The binding site on Gar1, an H/ACA RNA-protein complex protein from a Thermoprotei archaeon, poses a problem of mixed chemistry. Its strands display tyrosines and aliphatic side chains, interspersed with lysines and bordered by largely polar loops. A binder has to cover the nonpolar surface while leaving charged and hydrogen-bonding groups with either a partner or access to water.

Target sequence: MVFCRSFLSGVDLIRLGYFIHWTPSKKILVKMTMKKLPRLGVRVINSSGRVVGKVVDVIGPVKSPYAVVKPVRRNIDLKTYEELYIKPYFRRERK

Starting nanobody (VHH) sequence: QVQLQESGGGLVEAGGSLRLSCLGSGLTISDYVIGWFRQAPGKEREFVASILVAIGITNYADSVKGRFTISRDNAKNTVYLQMSSLKPEDTAVYYCAGVSSADSLVWGQGTQVTVSS

Backbone model:
Amino acid sequence: MVFCRSFLSGVDLIRLGYFIHWTPSKKILVKMTMKKLPRLGVRVINSSGRVVGKVVDVIGPVKSPYAVVKPVRRNIDLKTYEELYIKPYFRRERK
Amino acid sequence: QVQLQESGGGLVEAGGSLRLSCLGSGLTISDYVIGWFRQAPGKEREFVASILVAIGITNYADSVKGRFTISRDNAKNTVYLQMSSLKPEDTAVYYCAGVSSADSLVWGQGTQVTVSS
């Protein structure tokens, strides 16, 4: 499981944040909890381990950012405050 | 200690109005997404409304659109849910809950709303 085994490198997933709602443009809005900004294009995974989309933007205040996620399909079932995850994805010099 | 505290629940007749309050203590609501959820006996907790407090973007469940309004007063560190045109099916315990970049999910204790026909 991600949170009990989540250390820096070598883990599969870290928490991106909490699903809030769908945007008017049909994107997944996530209240971010991770400290580092995710790389655009990184795949986003739900609590069941299924890919739900990819990060396409980060918006909002610097101290309180939101991720905007383009869904893999339009009919993804997400519950408000559901946790969403990414694989650890650092800038190229870190990999 | 980080806390959300609901108030304003009670008994109201169908068609009536009620305003719920969600007071933040030990936290600054502008750092949060604050939402209202409700749970009727024997049912799962369901989403009602949310507000991205810093920027004021709101969202509503279809079942309450046009009847309920979520708002904030940053000076009072409080989020409100104005409920109008209440129906018996709105009867539930109402919870406010918040998430921020720094904190895990925080839930209030709940406040009972009973809509009589």

All structures were modelled, and each effect described here rests on a computed assessment of the interface, not on a measurement. Residues are numbered sequentially along each chain, without an antibody numbering scheme.

In the starting model, the target's Tyr81 was hydrogen-bonded to the backbone of binder residues Val33, Gly35 and Ala97 and surrounded by the binder's Phe37, Val99 and Leu105. CDR2 met the target's His21 and Tyr66, and framework Glu44 formed a salt bridge with target Lys79. Each variant was made from, and compared with, the best design up to that point, called the parent.

## Variant 1: S104G

Ser104, in the binder's CDR3, only grazed the target's Tyr18. Its replacement with glycine was computed to be favorable, and the mutation was carried forward. Gly104 lightly touched target Tyr18 and Thr33, too small a change in contacts to explain the gain. Glycine may have let the loop adopt a less strained backbone conformation.

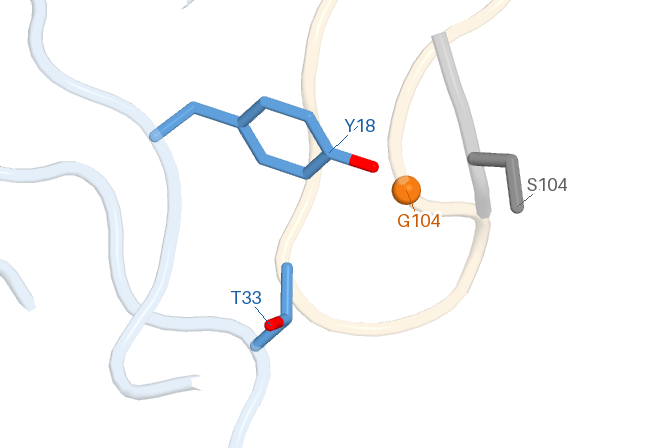
S104G beside target Tyr18 and Thr33, with the old side chain in gray, the new residue in orange and target residues in blue. The close-ups each come from a single predicted structure, whose polar contacts are dashed; a bond that most other predictions lack is treated as absent in the text.

## Variant 2: N59S/A97Y

Asn59 in CDR2 rested against target His21, while Ala97 in CDR3 met target Tyr81 through both packing and a backbone hydrogen bond. The predicted effect of the pair was strongly negative. No reliable model of the complex emerged. A tyrosine at position 97 probably crowded the space occupied by Tyr81, although shortening residue 59 may also have contributed.

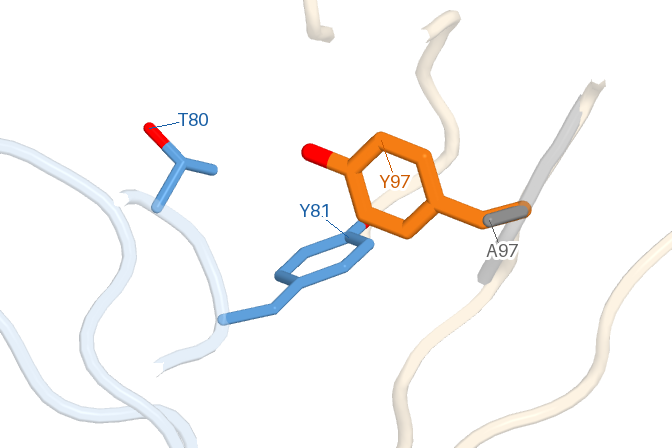
A97Y superimposed on the parent's pose, with target Thr80 and Tyr81.

## Variant 3: V99L

Leucine replaced CDR3's Val99, which sat among the target's Tyr18, Lys31 and Tyr81. This was computed to be highly unfavorable, and the nanobody could no longer be placed with confidence. Both residues are hydrophobic, so shape was the likely cause: leucine branches one carbon farther from the backbone and puts its bulk in a different place.

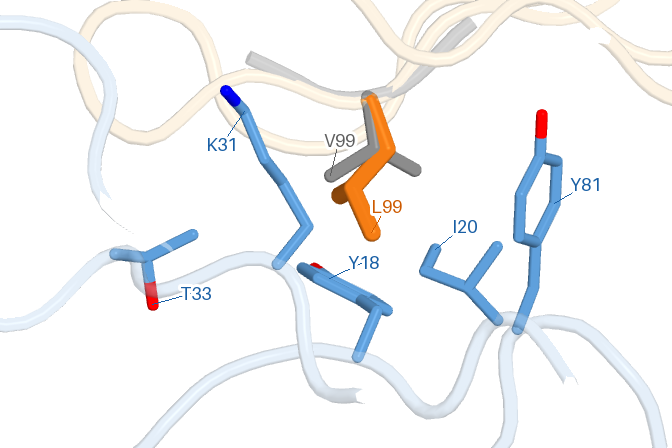
V99L overlaid on the parent's pose, among target Tyr18, Ile20, Lys31, Thr33 and Tyr81.

## Variant 4: I55F/S101T

Ile55 in CDR2 had no persistent contact with the target, and Ser101 in CDR3 hydrogen-bonded to the backbone of target Met32. The predicted effect was positive, and both mutations joined S104G in the parent. Thr101 kept the hydrogen bond and added packing against target Pro65, while Phe55 brushed target Pro61 and Tyr66. Threonine's extra methyl group plausibly supplied nonpolar contact without sacrificing the hydroxyl, but either mutation could account for the gain.

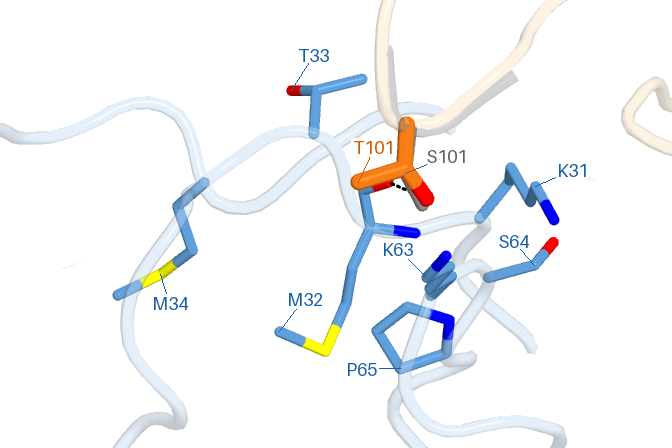
S101T with target residues including Met32, Thr33 and Pro65.

## Variant 5: V99Q/S100A

In CDR3, Val99 packed against target Tyr18, Lys31 and Tyr81, and Ser100 skimmed target Lys31, Met32 and Thr33. Changing both had a large negative predicted effect and left the binding mode uncertain. Glutamine may have put a polar amide where compact hydrocarbon fitted, though the loss of the serine hydroxyl was not tested separately.

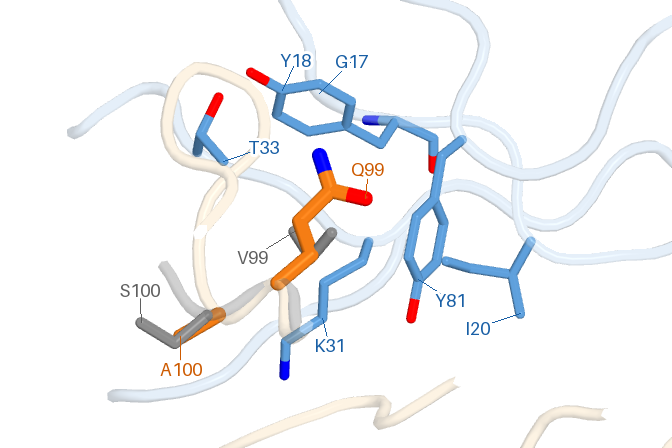
V99Q/S100A placed on the parent's pose, near target Tyr18, Lys31, Thr33 and Tyr81.

## Variant 6: L52I

Leu52 in CDR2, which lay against the target's Tyr66, was exchanged for its isomer. The exchange was computed to be very unfavorable, with no dependable pose. Size and hydrophobicity were essentially unchanged, which suggests that branching next to the backbone suited either the local conformation or the approach to Tyr66 poorly.

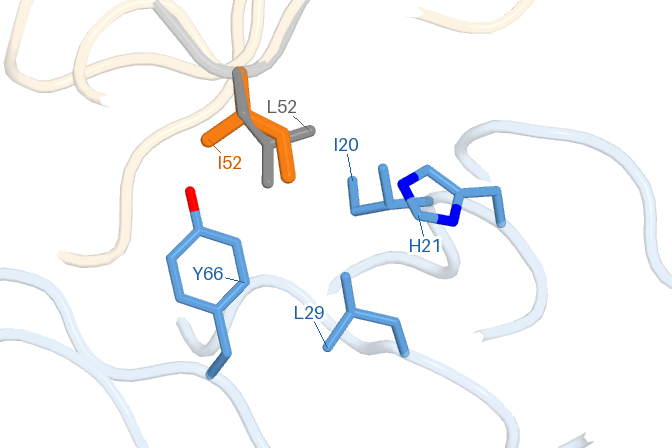
L52I superimposed on the parent's pose, with target Ile20, His21, Leu29 and Tyr66.

## Variant 7: L52R/L105M

Two binder leucines were changed: Leu52, which contacted target Tyr66, and CDR3's Leu105, which contacted target Tyr18 and Tyr81. The predicted effect was sharply negative, and the complex could not be modelled reliably. Arginine brought charge to a nonpolar contact and methionine brought flexibility to another, so either could have disturbed packing against the tyrosines.

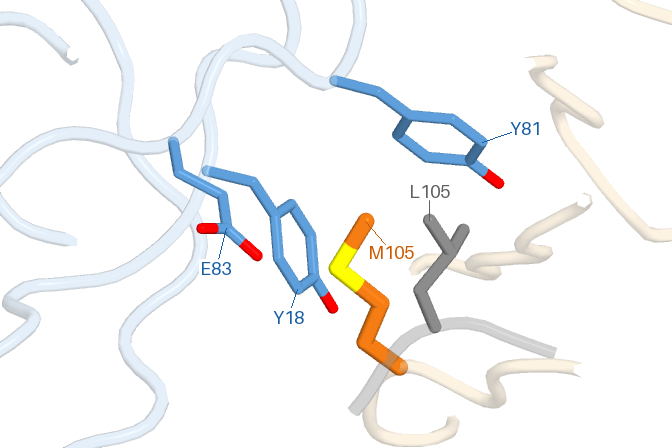
L105M with target Tyr18, Tyr81 and Glu83.

## Variant 8: V33W/S100Q

Val33 in CDR1 touched the target's Ile20, Lys31, Tyr66 and Tyr81, and its backbone hydrogen-bonded to the last of these. Binder Ser100 made only glancing contact with target residues 31 to 33. Together the mutations were computed to be strongly unfavorable. No trustworthy pose was found. Tryptophan was probably too large for such an enclosed position, although a cost from Gln100 cannot be excluded.

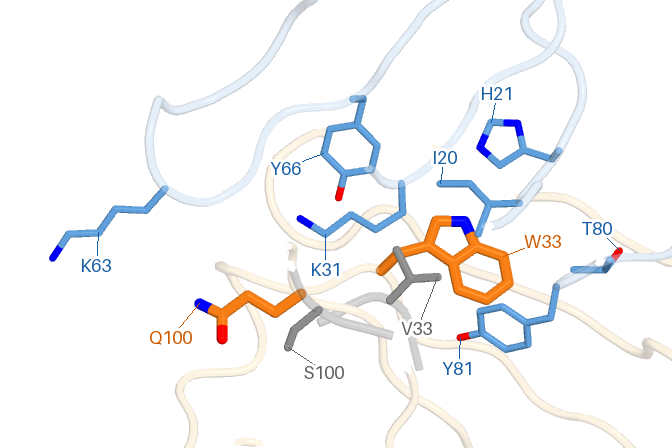
V33W/S100Q with target residues including Ile20, Lys31, Tyr66 and Tyr81.

## Variant 9: L52Y/T101Y

Tyrosines replaced binder Leu52, next to target Tyr66, and binder Thr101, which bonded to the target's Met32 backbone and leaned on its Pro65. The predicted effect was large and negative.

Both new rings nevertheless found partners. Tyr52 packed against target Ile20, His21, Leu29 and Tyr66 and hydrogen-bonded to His21. Tyr101 reached target Thr33, Lys35, Lys63 and Pro65, with hydrogen bonds to Lys35. However, the Met32 bond was gone, and binder Val33 lost its packing against target Lys31. The larger side chains may have gained peripheral contact at the expense of the central fit.

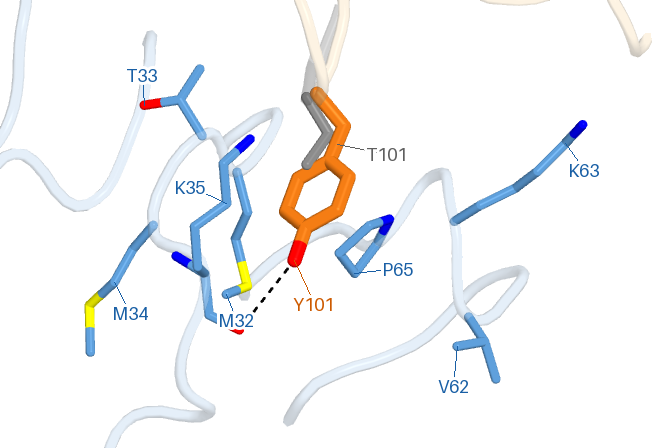
T101Y with target residues including Met32, Thr33, Lys35, Lys63 and Pro65.

## Variant 10: V99E

This mutation put a carboxylate in place of binder Val99, amid target Tyr18, Lys31 and Tyr81. It was computed to be highly unfavorable, and the nanobody's placement became uncertain. Any attraction to the lysine was presumably outweighed by the cost of stripping water from a charge between two aromatic rings.

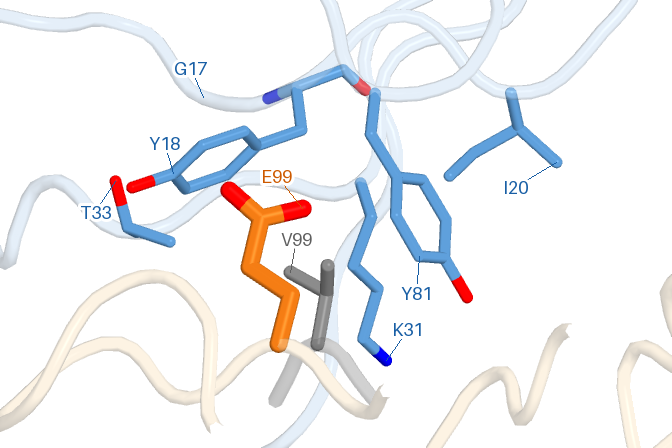
V99E overlaid on the parent's pose, near target Tyr18, Ile20, Lys31 and Tyr81.

## Variant 11: I34L/V99M

Ile34 in CDR1 had marginal contact with target Tyr81, whereas binder Val99 packed against that residue and target Tyr18 and Lys31. A strongly negative effect was predicted, without a credible bound structure. Long, unbranched methionine may have fitted the valine's space poorly. Residue 34 usually points into the nanobody core, so leucine there could also have shifted its neighbors.

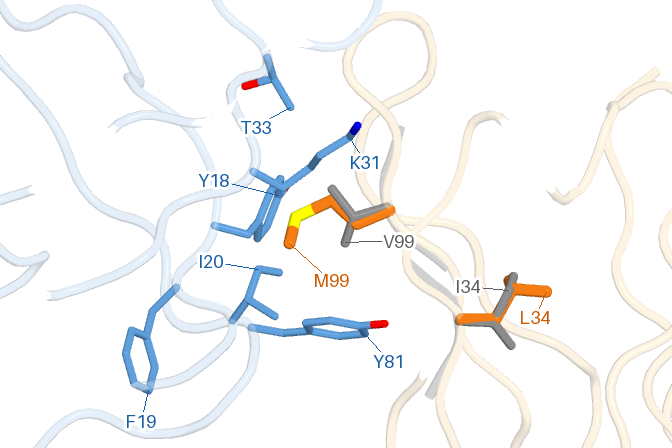
I34L/V99M placed on the parent's pose, near target Tyr18, Ile20, Lys31 and Tyr81.

## Variant 12: I34V/G98L

The binder's Ile34 and Gly98, the latter in CDR3, each made slight contact with target Tyr81. Mutating the two was computed to be very unfavorable. With no reliable pose to inspect, one possible explanation is that leucine found no room between binder residues 97 and 99, which both held Tyr81. The smaller side chain at position 34 may have mattered too.

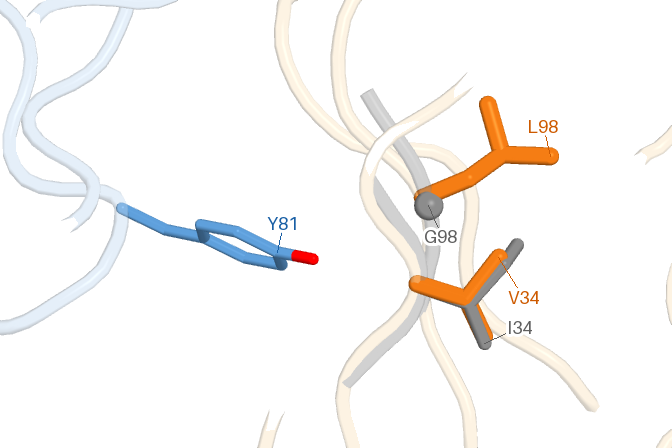
I34V/G98L superimposed on the parent's pose, with target Tyr81.

## Variant 13: T101V/L105V

Valines replaced binder Thr101, the partner of target Met32 and Pro65, and binder Leu105, which lay against target Tyr18 and Tyr81. The predicted effect was heavily negative. Val105 still reached both tyrosines, but Val101 gave up the Met32 hydrogen bond and Pro65 contact and packed against target Lys35.

Elsewhere, the backbone of binder Asp31 gained a hydrogen bond to target Ser64, and binder Phe55 settled against target Gly60 and Tyr66. These additions apparently could not offset the missing hydroxyl, the shorter residue 105, or both.

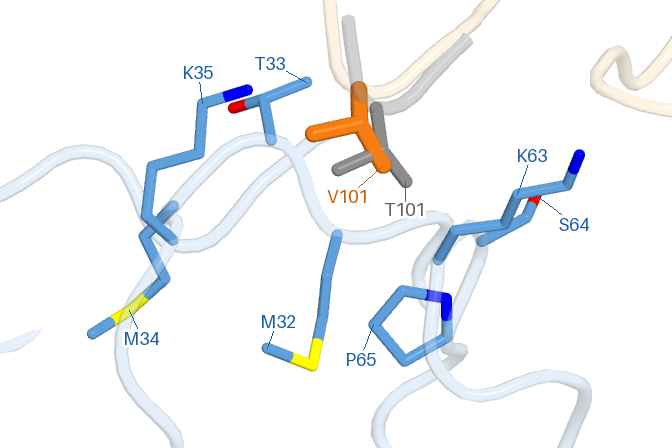
T101V with target residues including Met32, Lys35, Ser64 and Pro65.

## Variant 14: G35Y/V99I

Gly35 in CDR1 formed a backbone hydrogen bond with target Tyr81, and binder Val99 contacted the same tyrosine along with target Tyr18 and Lys31. The combination was computed to be strongly unfavorable and yielded no convincing complex. A ring at position 35 could have filled the space that glycine left for Tyr81, but this variant alone could not separate the two mutations.

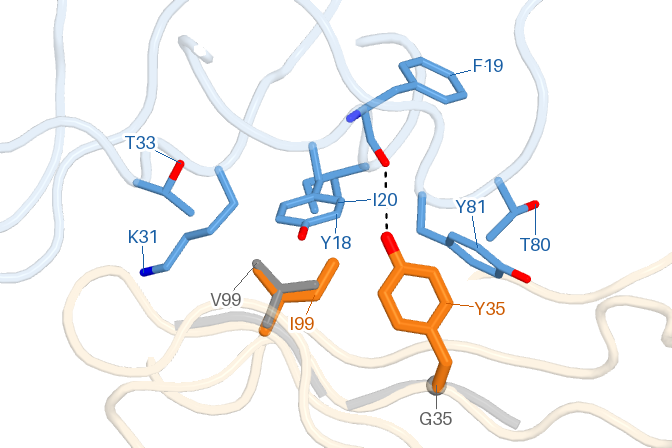
G35Y/V99I with target residues including Tyr18, Lys31, Thr80 and Tyr81.

## Variant 15: L105W

Binder Leu105, spanning the target's Tyr18 and Tyr81, became tryptophan. The predicted effect was negative by a wide margin, and the binding geometry was unresolved. Although aromatic rings can pack well together, the rigid indole was probably too bulky for the space beside these tyrosines.

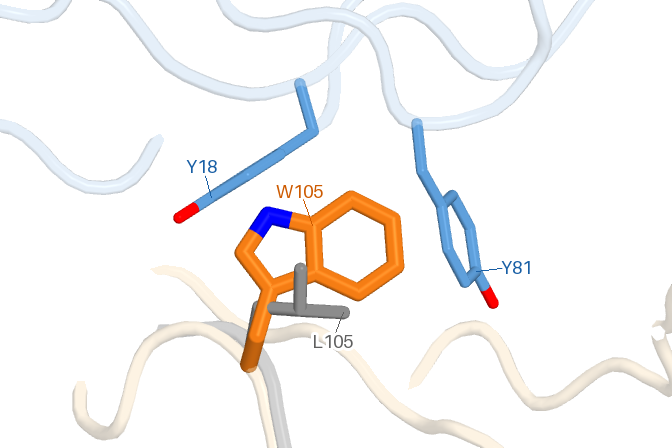
L105W overlaid on the parent's pose, with target Tyr18 and Tyr81.

## Variant 16: I34T/A102V

Binder Ile34 scarcely reached target Tyr81, and Ala102 in CDR3 had no consistent target contact. This pair was computed to be highly unfavorable. Neither position changed its contacts, but binder Thr101 lost its packing against target Pro65, while binder Phe55 gained contact with target Ile59 and Tyr66. The cause was presumably indirect, perhaps a polar threonine unsettling the core or valine reshaping CDR3.

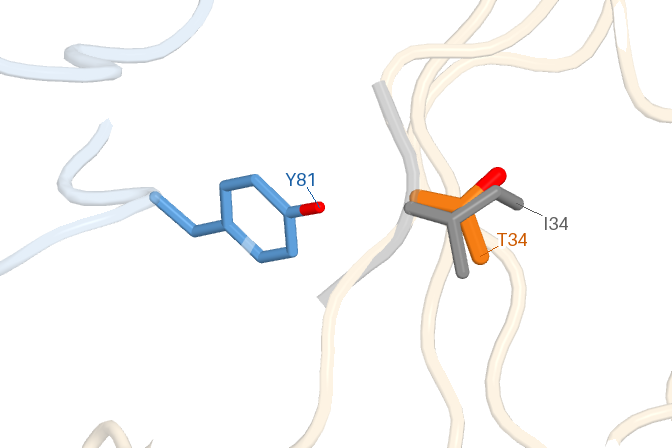
I34T with target Tyr81.

## Variant 17: G56D/V99I

Gly56 in CDR2 made no lasting contact with the target, while binder Val99 sat against target Tyr18, Lys31 and Tyr81. The predicted effect was positive, and this variant became the parent. Ile99 kept the same partners, Asp56 made no stable target contact, and the backbone of binder Asp31 gained hydrogen bonds to target Lys31 and Ser64.

Isoleucine retains valine's branch at the beta carbon, which may explain why it was accommodated when leucine was not. Its tolerance here also points to G35Y as the likelier problem in variant 14. V99I was never tested alone, however, and Asp56 could have helped through loop conformation or distant attraction to this basic target.

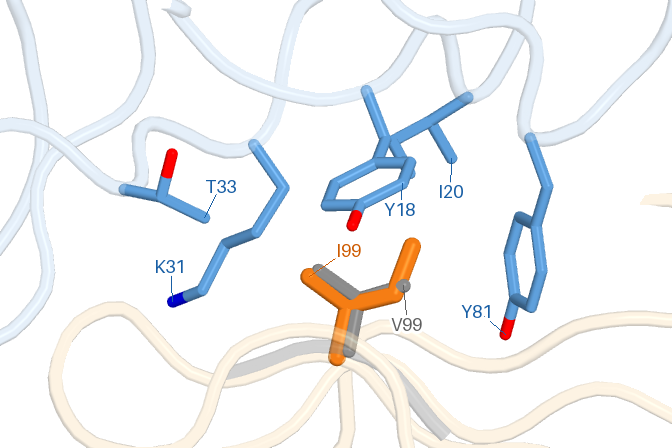
V99I among target Tyr18, Ile20, Lys31, Thr33 and Tyr81.

## Variant 18: G104P

Proline replaced the binder's Gly104, which lightly touched target Thr33. The mutation was computed to be very unfavorable, even though Pro104 packed against target Arg15 and Thr33. Since glycine had also outperformed serine, backbone freedom seems to have mattered more here than added contact.

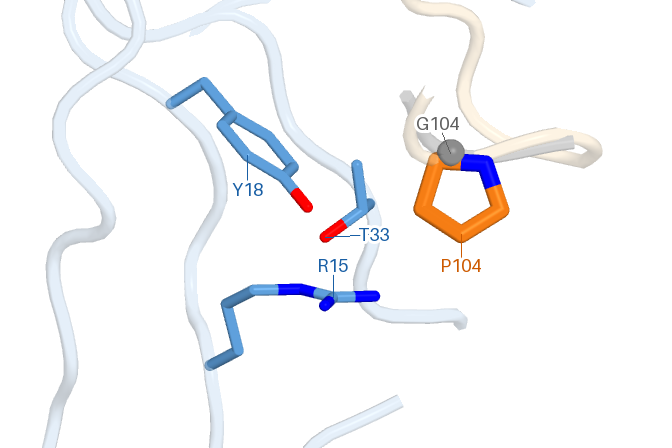
G104P with target Arg15, Tyr18 and Thr33.

## The resulting design and the target's preferences

The best design was variant 17, carrying I55F/G56D/V99I/S101T/S104G. Relative to the start, the combined predicted effect was strongly positive, and the interface was modelled with confidence.

Final sequence: QVQLQESGGGLVEAGGSLRLSCLGSGLTISDYVIGWFRQAPGKEREFVASILVAFDITNYADSVKGRFTISRDNAKNTVYLQMSSLKPEDTAVYYCAGISTADGLVWGQGTQVTVSS

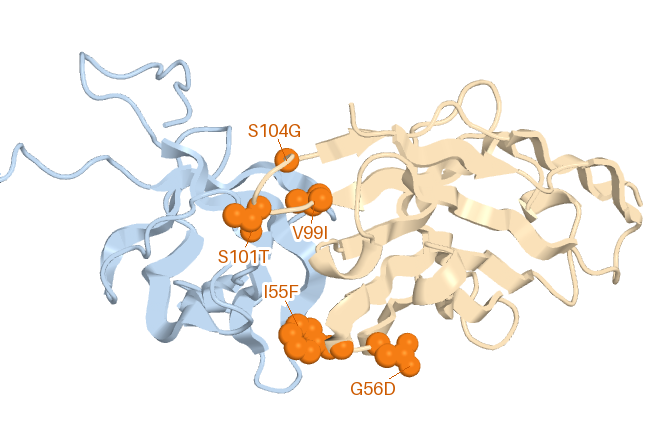
The final complex, with the target in pale blue, the binder in pale orange and side chains that differ from the start as orange spheres.

The predictions favored a close-fitting enclosure for the target's Tyr81, built from the backbone of binder Val33, Gly35 and Ala97 and the side chains of Phe37, Ile99 and Leu105, with Phe47 against the adjacent target Thr80. Binder positions 33, 52, 99 and 105 covered the target's Tyr18, Ile20, Lys31 and Tyr66 with aliphatic side chains, and their exact shape mattered. Leucine was preferred at 52 and 105, and beta-branched valine or isoleucine at 99.

Around this center, the models favored a small hydroxyl-bearing residue at binder position 101 to bond to the target's Met32 backbone, with threonine also reaching target Pro65. They preferred glycine at 104, while Phe55 and Asp56 were supported only as members of pairs. They argued against charge or leucine at 99, isoleucine at 52, tryptophan at 105 and proline at 104. On the weaker evidence of double mutations, they also favored keeping binder Ile34 and avoiding bulky side chains at 33, 35, 97 and 98, where small residues appeared to leave room for the target's Tyr81.